# A nanobody against a flavodoxin domain from Blautia

The surface this nanobody covers is a methionine-rich helix and the neighbouring loops and helix of a flavodoxin domain-containing protein from Blautia. The structures and effects described come from a predictive model, not from measurement, and real binding may differ.

Target: MREVIIYCSKTGFTKRYAQWLQESLGCSCIPWEEVQTVDLGSYDTVIFASWIHAGKIQQLPWFLSQSLKAATKIVLVTGAAPPDNEETRRTLEANFKDCRQEEYKVFYLQSGLCYEKMGWKDRLMMKVFSKMLDRMKEKDGTKKEMAGLVKNSFDYSKRENLQPVIEYAERHCR

Starting binder: QVQLVETGGGLVQPGGSLRLSCTASGFTLNRGIMTWYRQAPGKQRELVAVISTLISYDNYTDSVRGRFTISRDNTKNMVYLQMNSLKPEDTAVYYCNVGENPSWGQGTQVTVSS

A model of the two together, with the target as the first chain:
Amino acid sequence: MREVIIYCSKTGFTKRYAQWLQESLGCSCIPWEEVQTVDLGSYDTVIFASWIHAGKIQQLPWFLSQSLKAATKIVLVTGAAPPDNEETRRTLEANFKDCRQEEYKVFYLQSGLCYEKMGWKDRLMMKVFSKMLDRMKEKDGTKKEMAGLVKNSFDYSKRENLQPVIEYAERHCR
Amino acid sequence: QVQLVETGGGLVQPGGSLRLSCTASGFTLNRGIMTWYRQAPGKQRELVAVISTLISYDNYTDSVRGRFTISRDNTKNMVYLQMNSLKPEDTAVYYCNVGENPSWGQGTQVTVSS
Repeated sequence: MREVIIYCSKTGFTKRYAQWLQESLGCSCIPWEEVQTVDLGSYDTVIFASWIHAGKIQQLPWFLSQSLKAATKIVLVTGAAPPDNEETRRTLEANFKDCRQEEYKVFYLQSGLCYEKMGWKDRLMMKVFSKMLDRMKEKDGTKKEMAGLVKNSFDYSKRENLQPVIEYAERHCR
Repeated sequence: QVQLVETGGGLVQPGGSLRLSCTASGFTLNRGIMTWYRQAPGKQRELVAVISTLISYDNYTDSVRGRFTISRDNTKNMVYLQMNSLKPEDTAVYYCNVGENPSWGQGTQVTVSS
């Protein structure tokens, strides 16, 4: 059974998830920039890992346009927002609205923010957003977690978030 | 210059629903922050809901959480507020905003009365 992970990462969060998954599956793990050096048609399972930027999963149109023979196609999506957030769910749905959803298994993995790697316009908008979250009338602490988190860079990536992915991949590869 | 036009307000009974719409011209929604505010008579304008497209996150003030949903349609440059289970306390003029634009639209009146 031949498996490959292709990852598209800018801030390192998606790369870290891809590397953790590689360690668990014992498979090839290739940055998207090097994907032309690999014959994707030779793999039984293809895992594409990428991140959300401005509502779009980066390089997803490229992945969806591939005519892969693989029996199992998995998409891992990373983003700063919690997985139960409504806009997160709508963003995922919008990115797959024009494809056959049953062809792909999609997982969302919470990651984080790295202000040091943002462009200045995005940093400015995040400052505005943080200020707006502070002005919302909420009860204490437990409902304000995201408001505190977005003030600085943070990392909520966790190896344990991959457990459902590993179980799915092992079940469909054996 | 950003121009904001709010529509969809009206008179509704308690427990009813309304959907507000906001057209934002001169602004591209795919990178921004969109908000809804409301202002009841004699009160300050208050932030009700916010959505960030940059990190795909929405949030709400506690008084409307679970009842109101902010959403967007980038292809139409539209921002929406779905309001369910409306209460008399929700009576206000509702305003959208994009980013921290200093110019406000005229707003749309929502009145919840039996």

Numbering is sequential along each chain, not by an antibody scheme. Each step mutates the parent, the best design so far.

## The CDR loops and their target contacts

The first step is T53S+E100D. In CDR2, Thr53 makes a backbone hydrogen bond with target Gly55. In CDR3, Glu100 rests on target Val128 and pairs with Lys131. Put simply, T53S+E100D is predicted to make the binder hold more tightly. Ser53 only grazes target Ala54 and Gly55, and Asp100 keeps Val128 but loses the salt bridge, so these contacts do not explain the gain. Both mutations enter the parent.

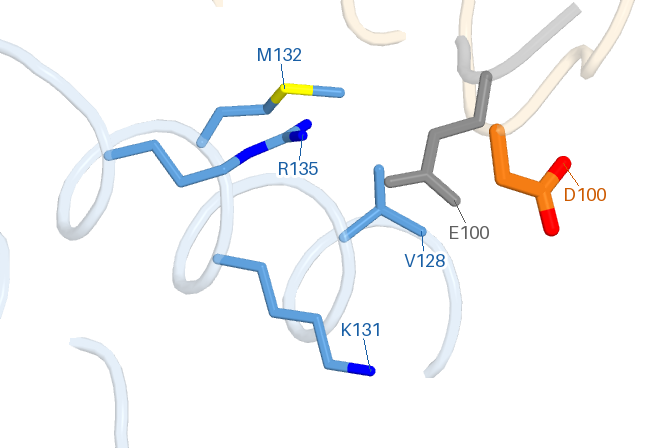
E100D beside target Val128, Lys131, Met132 and Arg135, with the old side chain gray, the new one orange and target residues blue. Here and below, any dashes link polar atoms that lie close in one sampled model; the text counts only contacts that most of the models share.

Next comes R31E+D58T. Arg31 in CDR1 hydrogen-bonds to target His53 and pairs with Asp122, while Asp58 in CDR2 bonds to target Asn85 and the Glu87 backbone and pairs with Arg90. Relative to the parent, the variant is predicted to bind worse. Glu31 sets like charge beside Asp122, and Thr58 keeps only a backbone bond to Asn85 and contact with Glu87. Either lost charge pair could be responsible.

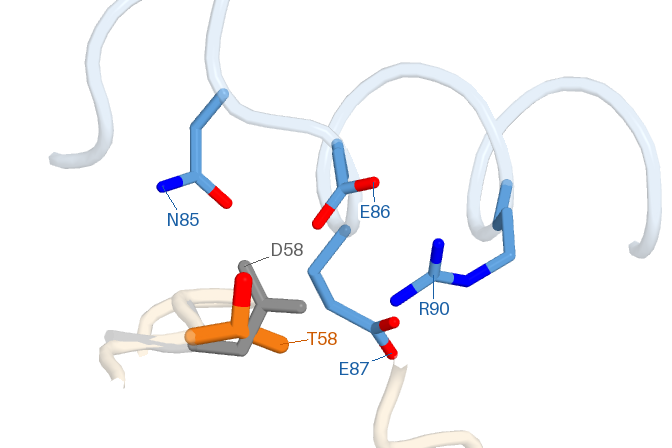
D58T with target Asn85, Glu86, Glu87 and Arg90.

## CDR2 along the target's helix and loops

V50Q+L54V changes Val50, which lies against target Phe129, Met132 and Met136, and Leu54, which touches target Asp122 and Met126 and bonds backbone to backbone with Ala54. Due to these mutations, the predicted interaction is severely undermined. No reliable pose emerges. A polar amide may suit the greasy helix poorly, and valine may lack leucine's reach.

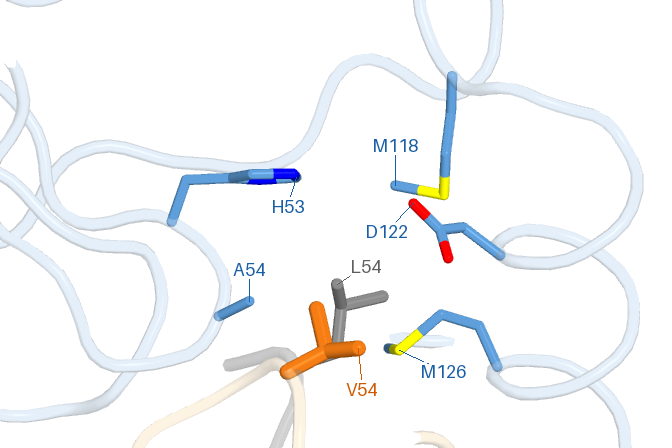
L54V, laid onto the parent's pose, with target His53, Ala54, Met118, Asp122 and Met126.

L54I+Y57R alters Leu54 again, along with Tyr57, whose ring sits among target Ala81, Pro82, Asn85, Phe129, Leu133 and Met146. Introduced into the binder, the pair gives a computed affinity that is badly compromised. Again the binder cannot be placed with confidence. Arginine would bring charge into a mostly nonpolar pocket, and isoleucine, branching nearer the backbone, may fit poorly.

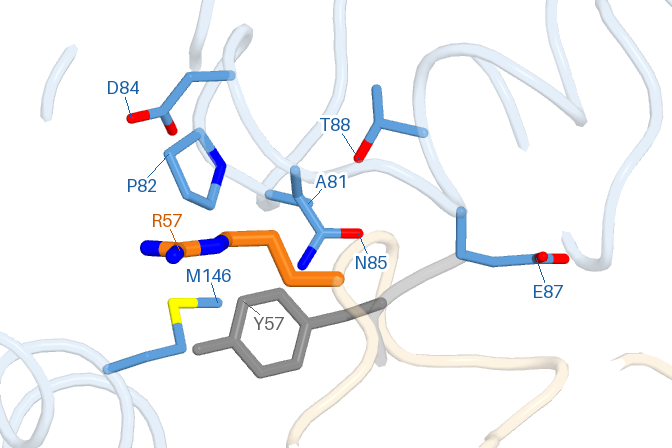
Y57R, laid onto the parent's pose, with target Ala81, Pro82, Asn85 and Met146.

S53L+Y57M replaces the lightly contacting Ser53 and the pocket-filling Tyr57. As for this pair, the modelled binder ends up binding much worse. Leu53 makes a backbone bond with target Gly55. Met57 keeps target Ala81, Phe129 and Met146 and reaches Val150, but leaves Pro82, Asn85 and Leu133. A flexible chain may be a poor substitute for the ring, though Leu53 could share the blame.

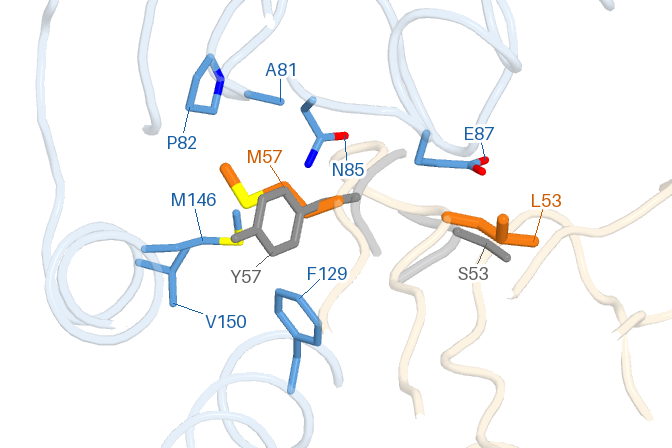
S53L+Y57M with target Ala81, Pro82, Asn85, Phe129, Met146 and Val150.

## CDR1 and the adjacent CDR2 positions

R31A+I33L removes Arg31, the partner of target His53 and Asp122, and changes Ile33, which leans on target Met125 and Phe129. The pair is likely a setback for predicted binding. Ala31 has no lasting contact, while Leu33 touches target Val128, Phe129 and Met132. Losing arginine's polar bonds is a plausible cause.

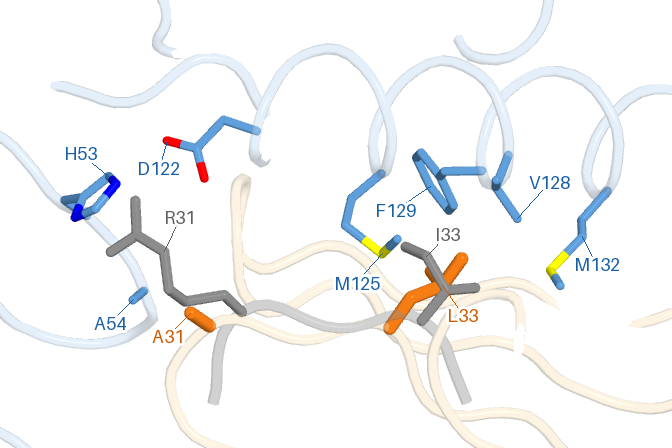
R31A+I33L with target His53, Asp122, Met125, Val128, Phe129 and Met132.

I33L+S53A makes the same change to Ile33 on the helix and trims Ser53 beside target Ala54 and Gly55. Put simply, the binder is expected to stick about as before. Leu33 spans target Met125, Val128, Phe129 and Met132, and Ala53 remains marginal. Leucine seems tolerated, which points to R31A in the previous step. The parent stays unchanged.

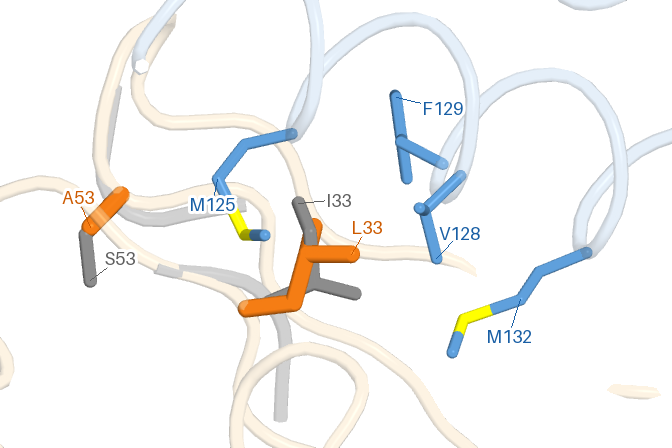
I33L+S53A with target Met125, Val128, Phe129 and Met132.

I33V+S52N changes two neighbours of target Phe129: Ile33, which also touches Met125, and Ser52 in CDR2. Relative to the parent, this design is expected to bind better. Val33 and Asn52 keep the same partners, while binder Tyr57 and Asn59 lose contact with target Leu133. The contacts offer no clear reason, and neither mutation can be credited alone. Both are carried forward.

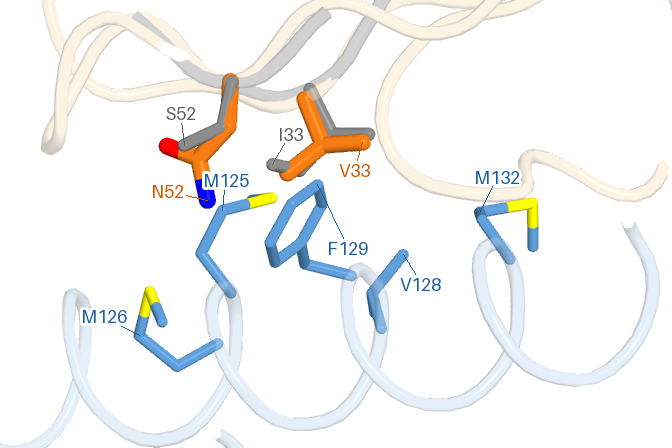
I33V+S52N with target Met125, Met126, Val128, Phe129 and Met132.

N30I+S53N concerns the rim, where Asn30 brushes target Ala54 and Ser53 brushes Ala54 and Gly55. With these mutations, the modelled interaction is essentially undisturbed. Ile30 and Asn53 stay just as peripheral, which probably explains the tolerance. Neither is kept.

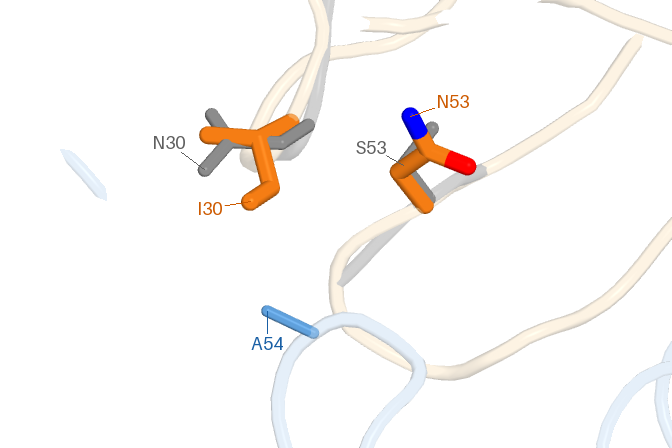
N30I+S53N beside target Ala54.

## Polar contacts and the helix face

D58E+G99E lengthens Asp58, the partner of target Asn85, Glu87 and Arg90, and adds a side chain to Gly99 in CDR3, which skims target Met125 and Val128. Introduced into the parent, the pair gives a predicted affinity that is compromised. Glu58 still pairs with Arg90, but loses the side-chain bonds to Asn85 and the Glu87 backbone and brings like charge near Glu87. Glu99 meets Met125, which binder Phe27 no longer touches. Aspartate's length may matter as well as its charge, though Glu99 could contribute.

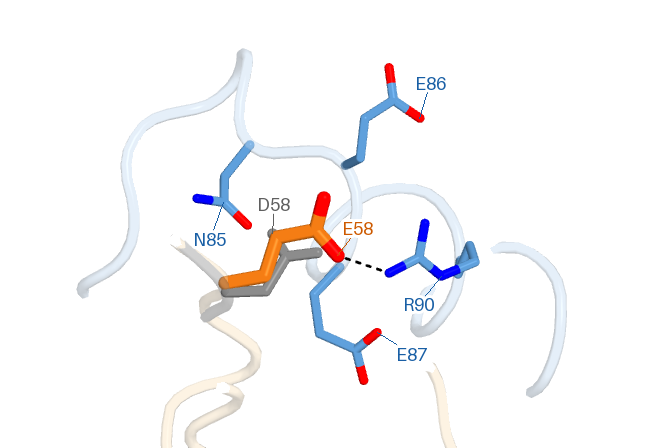
D58E with target Asn85, Glu86, Glu87 and Arg90.

N52R+N59Y replaces Asn52, against target Phe129, and Asn59, which touches target Met136 and Lys143 and hydrogen-bonds to Glu138. As for these mutations, the binder is predicted to end up binding far worse. No dependable pose is found. Both side chains are larger, so crowding is possible, as is a cost from charge beside Phe129.

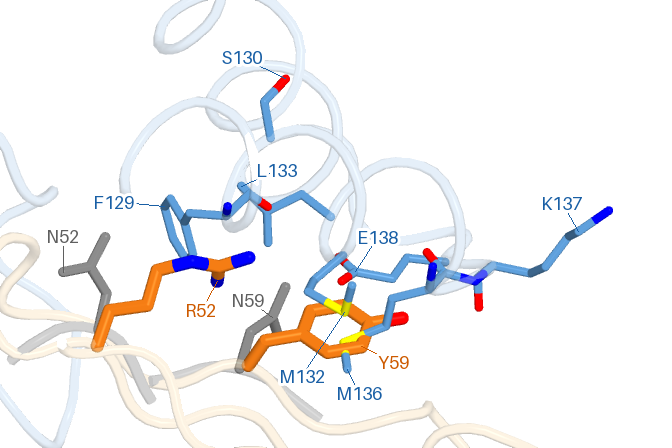
N52R+N59Y, laid onto the parent's pose, with target Phe129, Met132, Leu133, Met136 and Glu138.

## The CDR2 tip

N52I+S56N changes Asn52, next to target Phe129, and Ser56, which bonds to target Thr88 through its backbone and also to Thr91. This is likely a major setback for computed binding. Ile52 still touches Phe129, and Asn56 keeps those bonds while adding target Ile52 and Gly55. However, the pose shifts: binder Arg31 loses its bond to target His53, and binder Phe27 and Val33 leave target Met125. Extra bulk in CDR2 may lever CDR1 away.

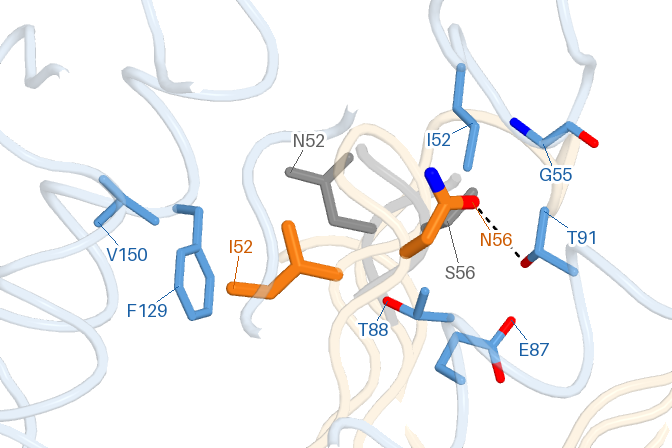
N52I+S56N with target Ile52, Gly55, Thr88, Thr91 and Phe129.

L54N+S56R replaces Leu54, against target Asp122 and Met126, and Ser56, bonded to target Thr88 and Thr91. Put simply, the pair is computed to make the binder stick far less tightly. It docks differently, with Asn54 near target Phe96, Lys97 and Cys99, and Arg56 among target Glu102, Tyr104, Lys105, Val106 and Tyr168. The original site probably cannot accommodate a polar residue at 54, a long one at 56, or the combination.

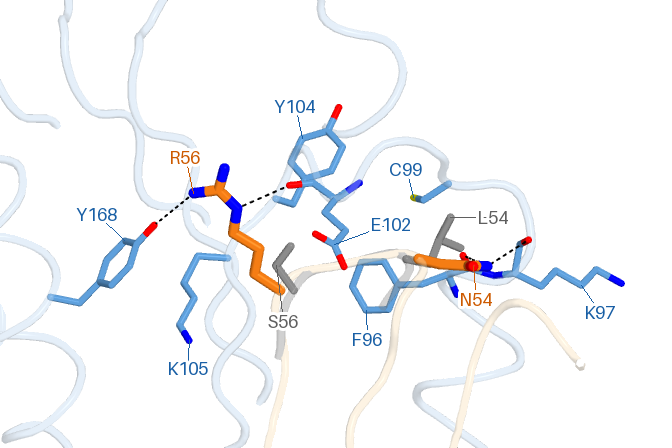
L54N+S56R, with the parent laid onto the new pose, near target Phe96, Lys97, Cys99, Glu102, Tyr104, Lys105 and Tyr168.

## Around target Met125 and Phe129

R31Y+V50Y replaces Arg31, bonded to target His53 and Asp122, and Val50, on target Phe129 and Met136. Relative to the parent, the variant is predicted to bind much worse. Tyr31 hydrogen-bonds to target Lys121 and Asp122 but gives up the salt bridge and His53. Tyr50 adds target Met132 and Leu133, while binder Phe27 loses target Met125. The broader contact evidently does not compensate, perhaps because the ring crowds a space suited to valine.

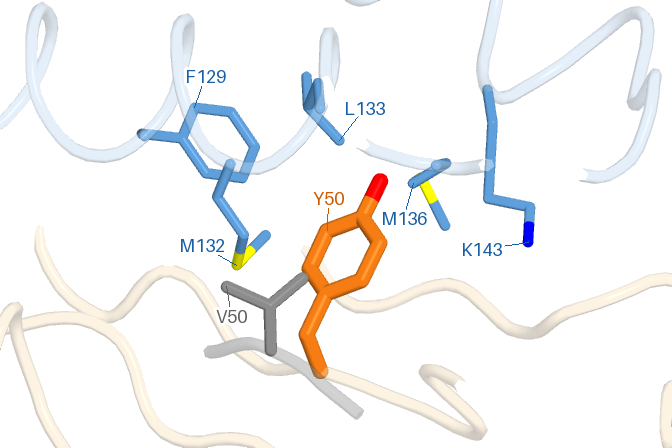
V50Y with target Phe129, Met132, Leu133, Met136 and Lys143.

F27I+Y57H changes Phe27, the CDR1 ring on target Met125, and Tyr57, among target Ala81, Pro82, Asn85, Phe129 and Met146. Due to this pair, the expected interaction is greatly undermined. Ile27 makes no persistent contact, and His57 loses Pro82 while keeping the others. Both smaller side chains may fall short of their partners.

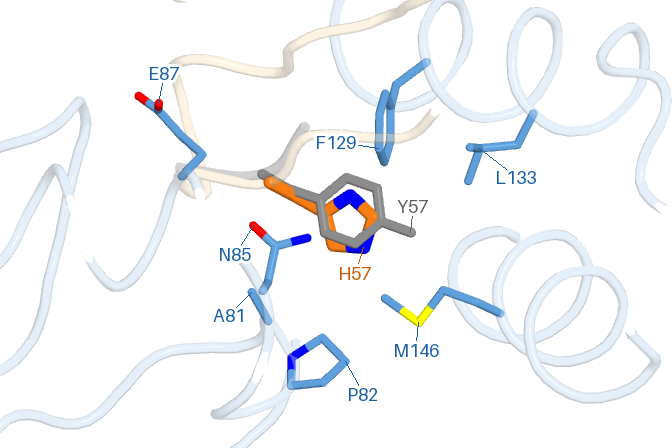
Y57H with target Ala81, Pro82, Asn85, Phe129 and Met146.

## The resulting interface

The best design carries I33V+S52N+T53S+E100D and is predicted to bind far better than the start, with a confidently modelled interface. Here binder Asp100 touches target Met132 and pairs with Arg135.

Final binder: QVQLVETGGGLVQPGGSLRLSCTASGFTLNRGVMTWYRQAPGKQRELVAVINSLISYDNYTDSVRGRFTISRDNTKNMVYLQMNSLKPEDTAVYYCNVGDNPSWGQGTQVTVSS

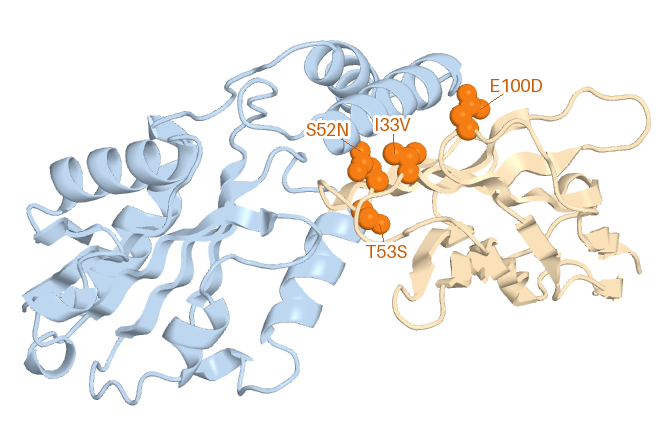
The whole final complex, with the target pale blue, the binder pale orange and side chains differing from the start as orange spheres.

## What this target wants

The predictions favor a CDR2-led interface, although paired mutations leave each position's share uncertain. The target's Met125, Met126, Phe129 and Met136 call for nonpolar partners: binder Phe27, Val33, Val50, Leu54 and Ile55. Tyrosine is preferred at binder position 57, where every variant with a replacement fares far worse, as does every variant replacing Val50, Leu54 or Ser56.

Among polar contacts, the predictions favor binder Arg31 against target Asp122 and His53, a small Ser56 beside target Thr88 and Thr91, and a short, acidic Asp58 between target Asn85 and Arg90. Asparagine suits binder positions 52 and 59, and the best design has aspartate at 100. Binder positions 30 and 53 allow some variation, with serine, alanine or asparagine acceptable at 53.

The changes to avoid are added bulk at binder positions 50, 52 and 56, charge in the nonpolar pocket, and loss of the charge pairs at 31 and 58. More contacts alone do not mean tighter predicted binding.